# Shaping a nanobody against phosphoribosyl-ATP pyrophosphatase

The surface this nanobody covers consists of several helices and a serine-rich loop on phosphoribosyl-ATP pyrophosphatase from Gammaproteobacteria. It presents a group of lysines, some acidic side chains and exposed aromatic rings. All structures and outcomes here are computed, and no experiment supports them.

Target sequence: MSNVLKQLETILQQRKQEDSTSSYVASLYDKGLDTILKKIGEEATETVIAAKSGDKEQIIYETADLWFHSLVLLAQQDLSAEDVLNELERRFGLSGLDEKASRTK

Starting nanobody: DVQLVESGGGVVQPGGSLRLSCVASGYVEGVGIYGWYRQAPGKEREKVAHIDDDDDTIYADSAKGRFTISRDESKNTVYLQMNSLRPEDTAAYYCRAIEKVLQIEYWGQGTLVTVSS

Backbone model:
């Protein structure tokens, strides 16, 4: 995986300073937390629908859109994707898979 | 990619009404904002109205109270209802779509509106 998550985090921080008539993310920040949370719920529902239909391209699209809006939430709360990855890595340590994960780079 | 096709322009008398349509196709699920812009001869393109995927709208001062932007998601179509038209509304009207993530802009070819007696 390239630096896509880092690029997205940089973009999402930059959007905080942008005009909401020209930036979808800026408009979400202006509308506030409840709107961002609504988007996450909508994308989660669309992911379920896509999975039930068996449309693999749509599953990827809706999952990416769910991830994107989750990253918007994190940015709005002054959190990052790295905070989430650290939590997942912590869970690997509890499972005893820590040694394999630490050797991959 | 997103393709946008405008229609509904024409010649109308002052005080008249027109309804512009913008049909979107392609990767429409990635669009976060639609807008209408206009450009009169010899002038810069200017904002008219915007609508997002929650149907929240923003209008330029020149459009408030006379124009209404709306959309029909089932038809992937964005409308501009223009009422009480004036000669200064004469322009080419363009539909714009803005992609959610990278803010890629897509534009239609435009539809001409002429307001004259």
């Amino acid at each position: 995986m390239s630096n896509v998550l880092k690029q997205l985090e940089t973009i999402l921080q930059q959007r905080k300073q942008e005009d909401s008539t020209s930036s979808y993310v800026a408009s979400l920040y202006d509308k506030g937390l409840d709107t961002i949370l609504k988007k996450i719920g909508e994308e989660a529902t669309e992911t379920v629908i896509a999975a039930k239909s068996g449309d693999k391209e749509q599953i990827i699209y809706e999952t990416a859109d769910l991830w994107f809006h989750s990253l918007v939430l994190l940015a709005q709360q002054d959190l990052s994707a790295e905070d989430v990855l650290n939590e997942l890595e912590r869970r690997f340590g509890l499972s005893g898979l820590d040694e394999k994960a630490s050797r991959t780079k | 990619d997103v393709q946008l096709v405008e229609s509904g322009g024409g010649v109308v008398q002052p005080g008249g009404s027109l309804r512009l349509s913008c049909v979107a196709s392609g990767y429409v699920e990635g669009v976060g904002i639609y807008g209408w812009y206009r450009q009169a001869p010899g002038k810069e393109r200017e904002k008219v109205a915007h609508i997002d995927d929650d149907d929240d709208t923003i209008y330029a001062d020149s459009a408030k109270g006379r124009f209404t932007i709306s959309r029909d998601e089932s038809k992937n179509t964005v409308y501009l209802q223009m009422n009480s038209l004036r000669p200064e509304d004469t322009a080419a009207y363009y539909c714009r779509a803005i992609e959610k993530v990278l803010q890629i802009e897509y534009w239609g070819q435009g539809t001409l509106v002429t307001v004259s007696s």

Numbering runs sequentially along each chain, without an antibody scheme. Initially, the binder's CDR1 lies against target Tyr61 and Tyr24, its CDR2 faces target Lys31, Lys38 and Lys39, and its CDR3 reaches target Arg15 and Phe68. Each step applies binder replacements to the template, meaning the best design so far, and is compared with it.

## Step 1: Positions 32 and 53

Glutamate goes in place of Gly32 (CDR1), which grazes target Tyr24, and serine in place of Asp53 (CDR2), which forms a salt bridge with target Lys39. The pair is predicted to be very harmful. No reliable complex emerges, so neither replacement can be assessed separately, and the template stays.

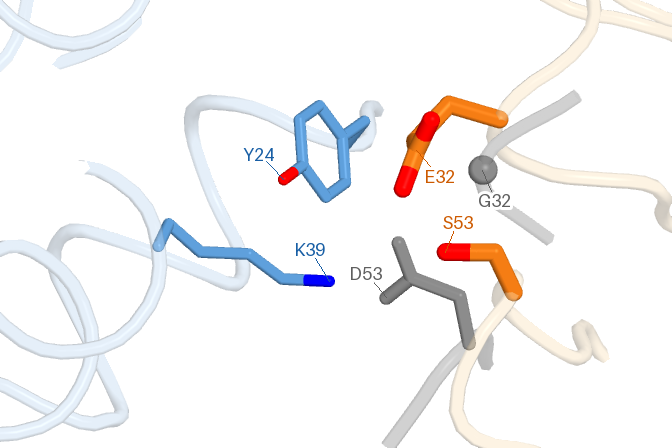
Glutamate in place of Gly32 and serine in place of Asp53 near target Tyr24 and Lys39, with old side chains gray, new ones orange and target residues blue. Throughout, dashed lines are the polar contacts of just the one model drawn; a bond that most other predictions lack is treated as absent in the text.

## Step 2: Positions 33 and 100

This variant has leucine in place of Ile33 (CDR1) and phenylalanine in place of Lys100 (CDR3). Both old residues rest on target Tyr24, and Ile33 also meets target Ser23. Predicted binding is much weaker, with no dependable placement of the nanobody to explain why. Neither is kept.

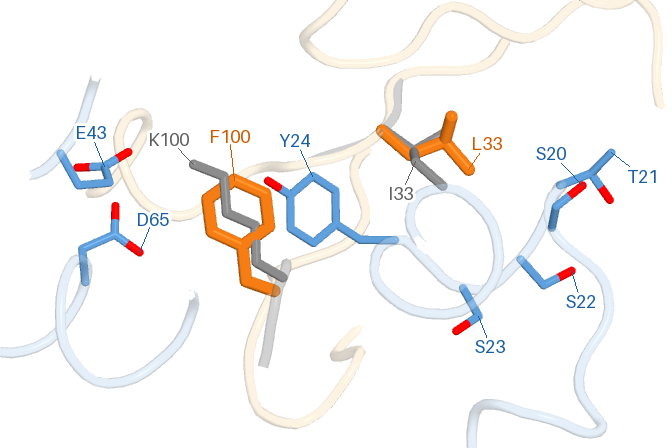
Leucine in place of Ile33 and phenylalanine in place of Lys100, overlaid on the earlier pose near target Ser23, Tyr24 and Asp65.

## Step 3: Positions 53 and 100

Glycine in place of Asp53, the partner of target Lys39, accompanies arginine in place of Lys100, which lies on target Tyr24. The modelled interaction gets weaker, and both are dropped. Arg100 keeps that packing and adds a hydrogen bond to target Tyr61 and a salt bridge to target Asp65. Gly53 makes no lasting contact, so its lost charge pair may outweigh these gains.

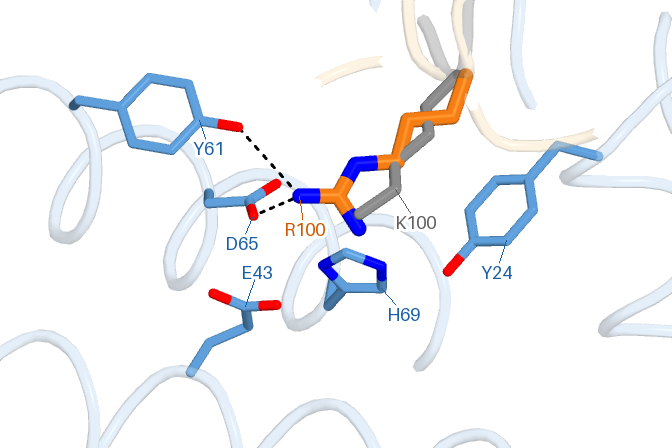
Arginine in place of Lys100 near target Tyr24, Tyr61 and Asp65.

## Step 4: Positions 29, 58 and 101

The replacements are arginine in place of Glu29 (CDR1), whose backbone bonds to target Tyr61; threonine in place of Ile58 (CDR2), which contacts target Thr21; and methionine in place of Val101 (CDR3), which meets target Arg15 and Phe68. Together they are predicted to strengthen binding, and all enter the template.

Arg29 lies against target Tyr61 and hydrogen-bonds to target Gln58, while Thr58 only brushes target Thr21. Met101 spans target Leu8 and Phe68. Its longer nonpolar chain plausibly suits that patch, though no single replacement can take the credit.

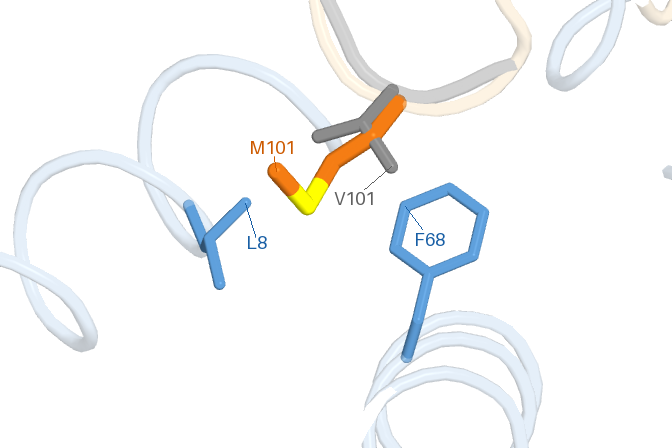
Methionine in place of Val101 beside target Leu8 and Phe68.

## Step 5: Positions 32 and 54

Methionine goes in place of Gly32, at the edge of target Tyr24, and glutamate in place of Asp54 (CDR2), which pairs with target Lys31 and Lys39. This is predicted to be harmful and is not retained. Met32 packs against target Tyr24. Glu54 exchanges target Lys31 for Lys38 and approaches the like-charged target Glu42, while binder Gln103 loses its bond to target Arg15. Either replacement could be responsible.

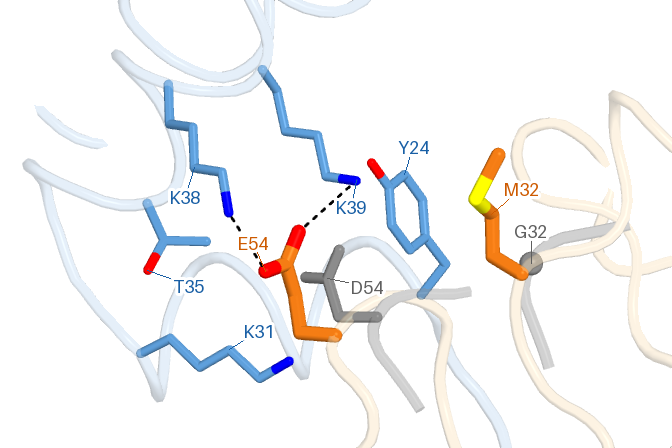
Methionine in place of Gly32 and glutamate in place of Asp54 near target Tyr24, Lys31, Lys38 and Lys39.

## Step 6: Positions 30, 32 and 53

Here tyrosine stands in place of Gly30 (CDR1), glutamate in place of Gly32 and arginine in place of Asp53. The glycines skim target Tyr61 and Tyr24 respectively, and the aspartate pairs with target Lys39. Predicted binding is far weaker, and the template stands. With no trustworthy pose, crowding in CDR1 and repulsion from target Lys39 remain guesses.

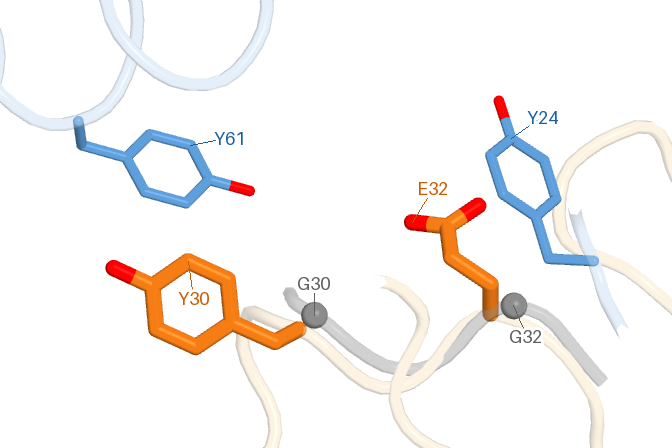
Tyrosine in place of Gly30 and glutamate in place of Gly32 near target Tyr61 and Tyr24.

## Step 7: Positions 29, 54 and 98

Lysine in place of Arg29 joins histidine in place of Asp54 and histidine in place of Ile98 (CDR3). The old residues contact, in order, target Gln58 and Tyr61, target Lys31 and Lys39, and target Ser22. The trio is predicted to be severely damaging and is discarded. The complex is too uncertain to reveal a cause.

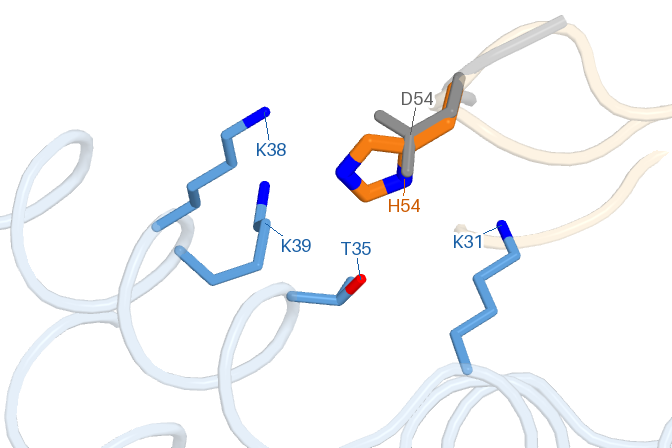
Histidine in place of Asp54 near target Lys31, Lys38 and Lys39.

## Step 8: Position 32

The only replacement is asparagine in place of Gly32, which hardly reaches target Tyr24. The modelled interaction gets much weaker, so glycine stays. Asn32 does pack on the ring, but contacts rearrange elsewhere, including those to target Thr21 and Lys31. Since every variant replacing Gly32 has fared worse, the loop probably needs glycine's small size or backbone freedom.

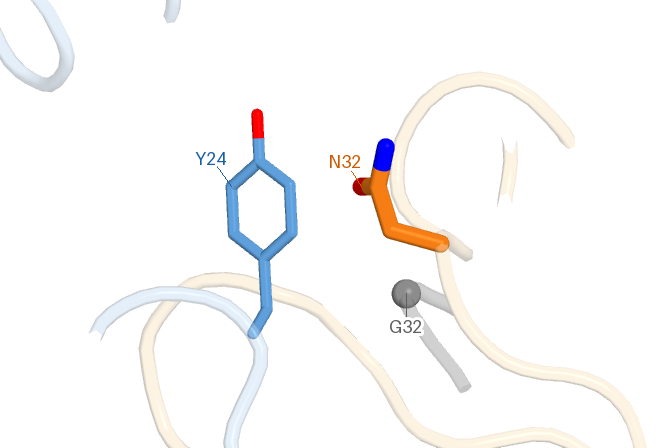
Asparagine in place of Gly32 beside target Tyr24.

## Step 9: Position 56

Leucine goes in place of Asp56 (CDR2), which rests against target Lys31 and forms a salt bridge with it. The replacement is predicted to be harmless but brings no gain, and is not adopted. Leu56 scarcely meets the lysine. The bridge may be dispensable because binder Asp52 and Asp54 also serve target Lys31.

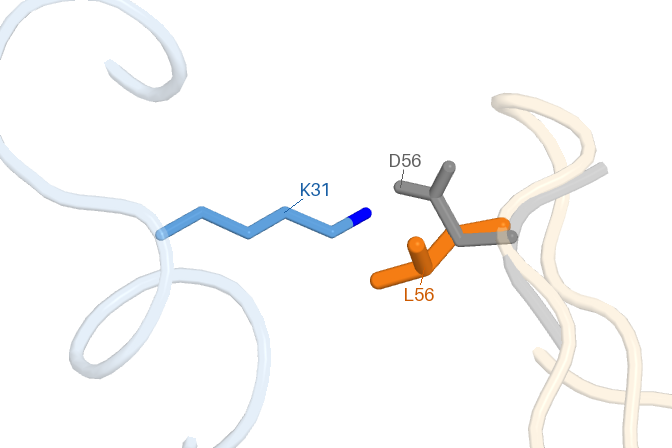
Leucine in place of Asp56 beside target Lys31.

## Step 10: Positions 96 and 102

CDR3 receives asparagine in place of Arg96, which hydrogen-bonds to the backbone of target Thr21, and methionine in place of Leu102, which grazes target Ile11 and Arg15. Predicted binding is stronger, and both join the template. Asn96 has no persistent contact, whereas Met102 settles against target Ile11. Better nonpolar packing is a plausible reason, although removing the arginine may also matter.

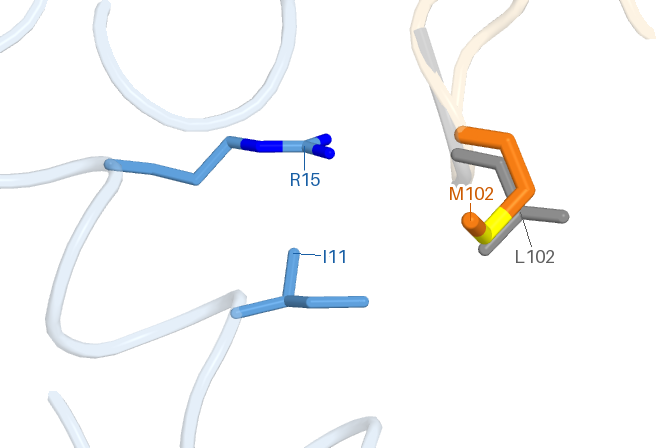
Methionine in place of Leu102 near target Ile11 and Arg15.

## Step 11: Positions 29, 33 and 54

This step puts serine in place of Arg29, now contacting target Tyr61 and Glu62; valine in place of Ile33, which covers target Ser22 through Tyr24; and methionine in place of Asp54, which pairs with all three target lysines. The set is predicted to weaken binding and is dropped. Ser29 makes only glancing contacts, Val33 makes no steady ones, and Met54 offers packing without charge pairing. Any of these losses could contribute.

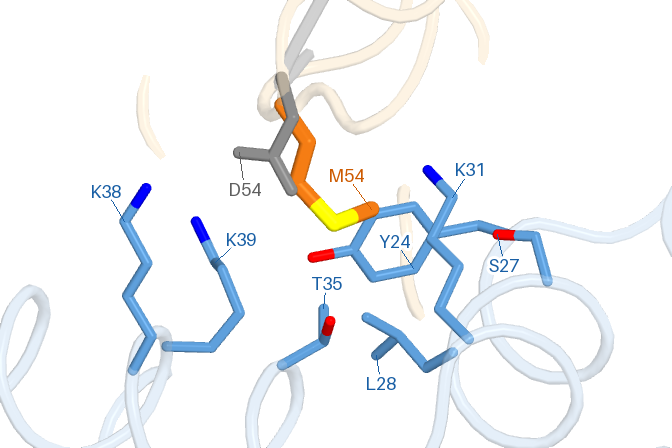
Methionine in place of Asp54 near target Leu28, Lys31, Lys38 and Lys39.

## Step 12: Positions 33 and 98

Asparagine goes in place of Ile33 and in place of Ile98, which together cover target Ser22, Ser23 and Tyr24. The pair is predicted to be highly damaging, leaving the template unchanged. Both asparagines make only faint contact, suggesting that this stretch prefers nonpolar bulk despite its hydroxyl groups.

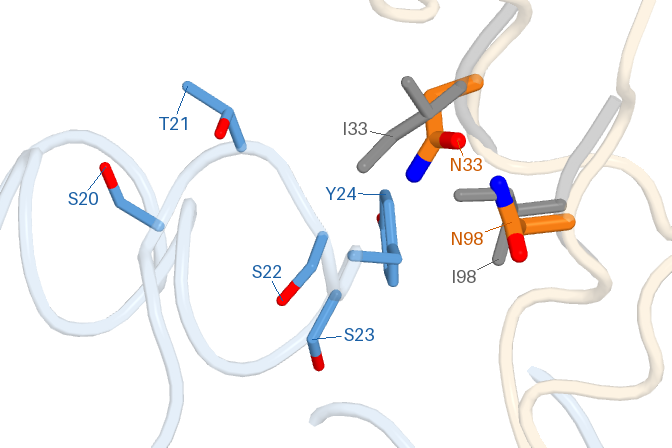
Asparagine in place of both Ile33 and Ile98 near target Ser22, Ser23 and Tyr24.

## Step 13: Positions 29, 54 and 103

Threonine in place of Arg29 and glutamate in place of Asp54 alter the partners of target Tyr61, Glu62 and the lysines. With them comes histidine in place of Gln103 (CDR3), which hydrogen-bonds to target Arg15, Glu18 and Ser23. Predicted binding is weaker, and none is kept. His103 preserves those bonds, and Thr29 bonds to target Tyr61. The cost may lie in the lost salt bridges to target Glu62 and Lys31.

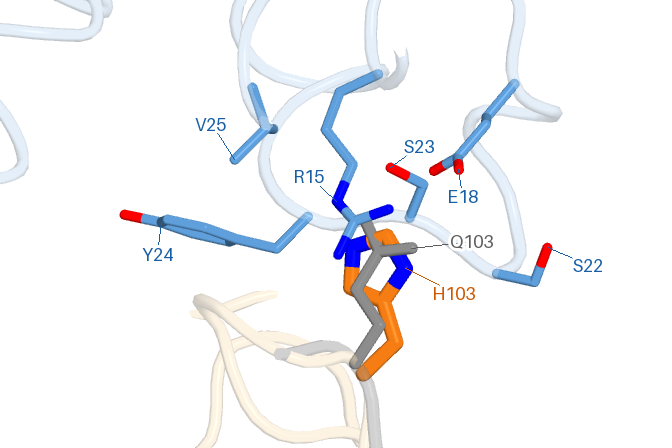
Histidine in place of Gln103 near target Arg15, Glu18 and Ser23.

## Step 14: Positions 29, 52 and 58

The variant carries histidine in place of Arg29, the partner of target Tyr61 and Glu62; asparagine in place of Asp52 (CDR2), which pairs with target Lys31; and isoleucine in place of Thr58, which rests on target Thr21. The modelled interaction gets weaker, so the template holds. Ile58 maintains its packing, but His29 and Asn52 give up their salt bridges, a likely source of the decline.

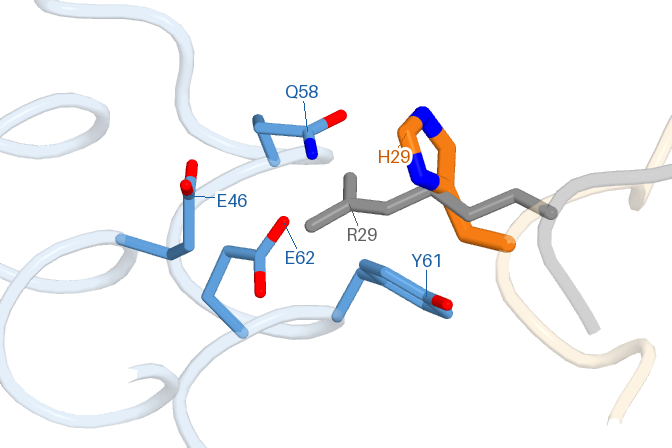
Histidine in place of Arg29 near target Gln58, Tyr61 and Glu62.

## Step 15: Positions 56 and 103

Serine goes in place of Asp56, paired with target Lys31, and arginine in place of Gln103, bonded to target Arg15, Glu18 and Ser23. This is predicted to weaken binding greatly and is set aside. Ser56 hardly contacts the lysine. Arg103 pairs with target Glu18 but brings positive charge beside target Arg15. Because step 9 tolerates losing Asp56, that repulsion is the likelier cause.

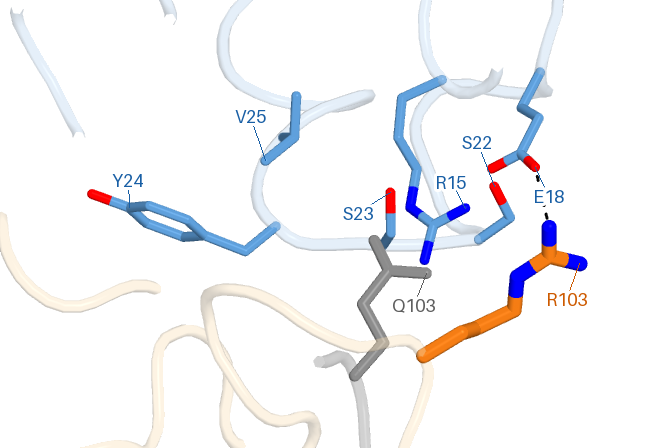
Arginine in place of Gln103 near target Arg15 and Glu18.

## Step 16: Positions 29 and 101

Tryptophan in place of Arg29 comes with serine in place of Met101. The arginine meets target Tyr61 and Glu62, and the methionine meets target Leu8, Arg15 and Phe68. Predicted binding is much weaker, and both are rejected. Trp29 holds target Tyr61 without the salt bridge, while Ser101 retains only target Phe68. Lost charge pairing and reduced nonpolar cover may both contribute.

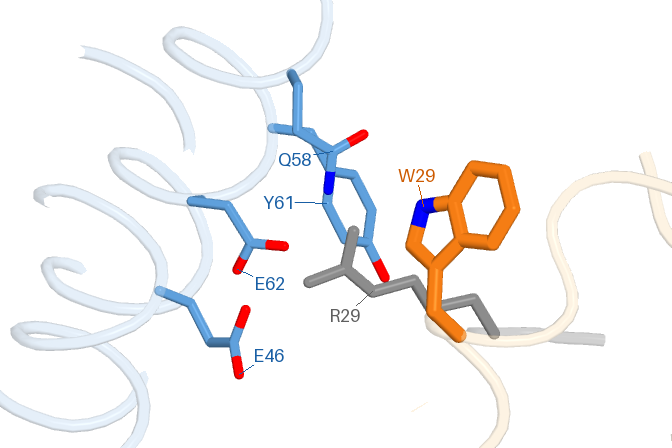
Tryptophan in place of Arg29 near target Tyr61 and Glu62.

## Step 17: Position 103

Asparagine goes in place of Gln103, which hydrogen-bonds to target Arg15, Glu18 and Ser23. It is predicted to be advantageous and enters the template. Asn103 still packs against target Arg15 and Ser23 but bonds only to target Glu18, and binder Tyr27 loses a hydrogen bond to target Tyr61. The contacts do not explain the gain, though the shorter amide may fit with less strain.

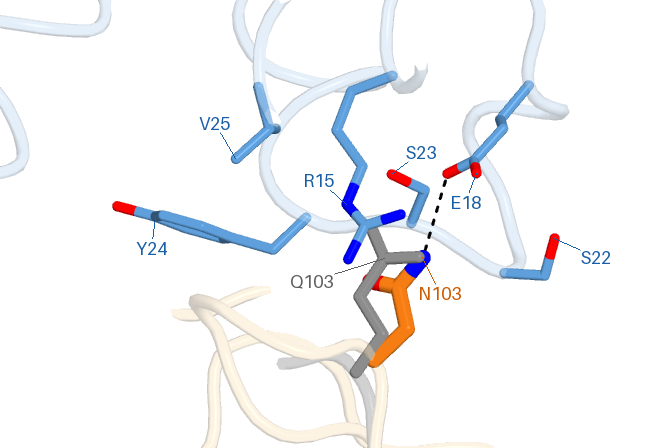
Asparagine in place of Gln103 near target Arg15, Glu18 and Ser23.

## Step 18: Positions 33 and 50

Leucine stands in place of Ile33, which lies on target Ser23 and Tyr24, and threonine in place of His50 (CDR2), which lies on target Thr21. The pair is predicted to be tolerated, with no real change, and the template stays. Leu33 also reaches target Ser22, while Thr50 largely withdraws. This makes Phe100 the stronger suspect in step 2, although the template there differs.

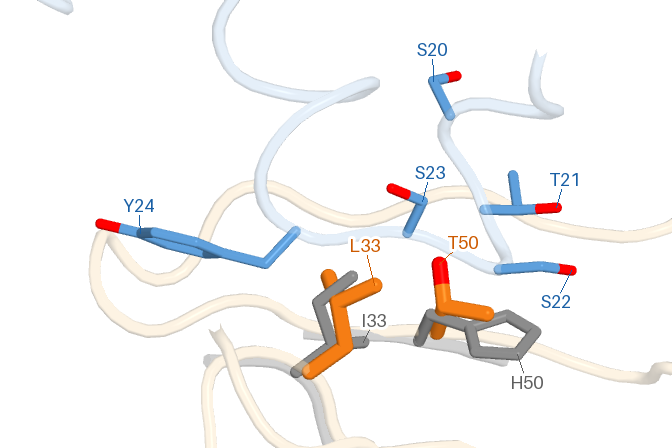
Leucine in place of Ile33 and threonine in place of His50 beside target Thr21 through Tyr24.

## Step 19: Positions 29, 53 and 100

Proline goes in place of Arg29, glycine in place of Asp53 and aspartate in place of Lys100, whose respective partners are target Tyr61, Lys39 and Tyr24. The combination is predicted to be very harmful and is not kept. Pro29 loses the backbone hydrogen bond, and both Gly53 and binder Asp54 let go of target Lys39. Asp100 still meets target Tyr24 but sits near target Asp65, probably adding repulsion.

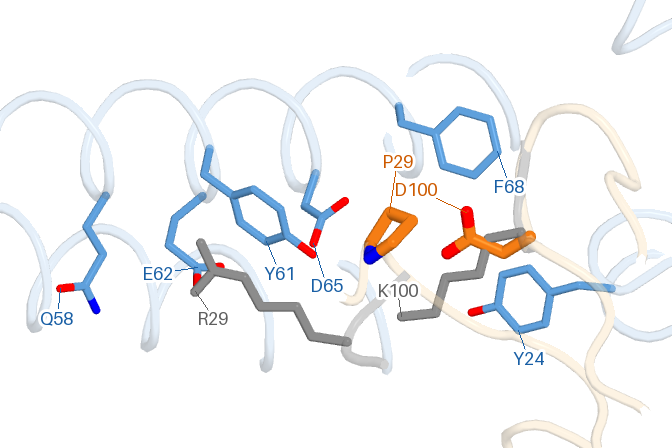
Proline in place of Arg29 and aspartate in place of Lys100 near target Tyr24, Tyr61 and Asp65.

## The resulting design

The best design comes from step 17 and carries Arg29, Thr58, Asn96, Met101, Met102 and Asn103. Its predicted binding is much stronger than the starting nanobody's, and its interface is modelled with confidence.

Final nanobody: DVQLVESGGGVVQPGGSLRLSCVASGYVRGVGIYGWYRQAPGKEREKVAHIDDDDDTTYADSAKGRFTISRDESKNTVYLQMNSLRPEDTAAYYCNAIEKMMNIEYWGQGTLVTVSS

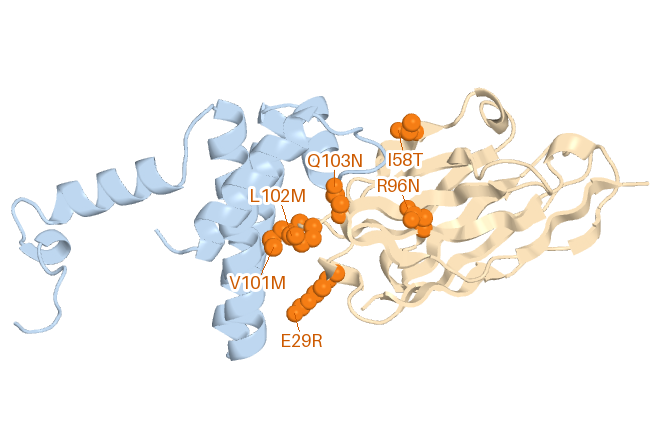
The final complex, with the target pale blue, the binder pale orange and side chains that differ from the start as orange spheres.

## What this target wants

The predictions favor nonpolar reach at binder positions 101 and 102, where methionines cover target Leu8, Phe68 and Ile11. They also favor aspartates at binder positions 52 to 54, facing target Lys31, Lys38 and Lys39, while binder position 56 is more permissive. Binder Ile33 (or leucine) and Ile98 suit target Ser22 through Tyr24, and binder Tyr27 and Arg29 hold target Tyr61. Framework Lys47 adds contacts to target Asp19 and Thr21. Most of these preferences come from combined replacements and remain inferences.

The clearest evidence, from single replacements, favors glycine at binder position 32 and the short, neutral asparagine at 103. The models suggest avoiding positive charge beside target Arg15, negative charge at binder position 100 near target Asp65, and small polar residues at binder positions 33, 98 and 101.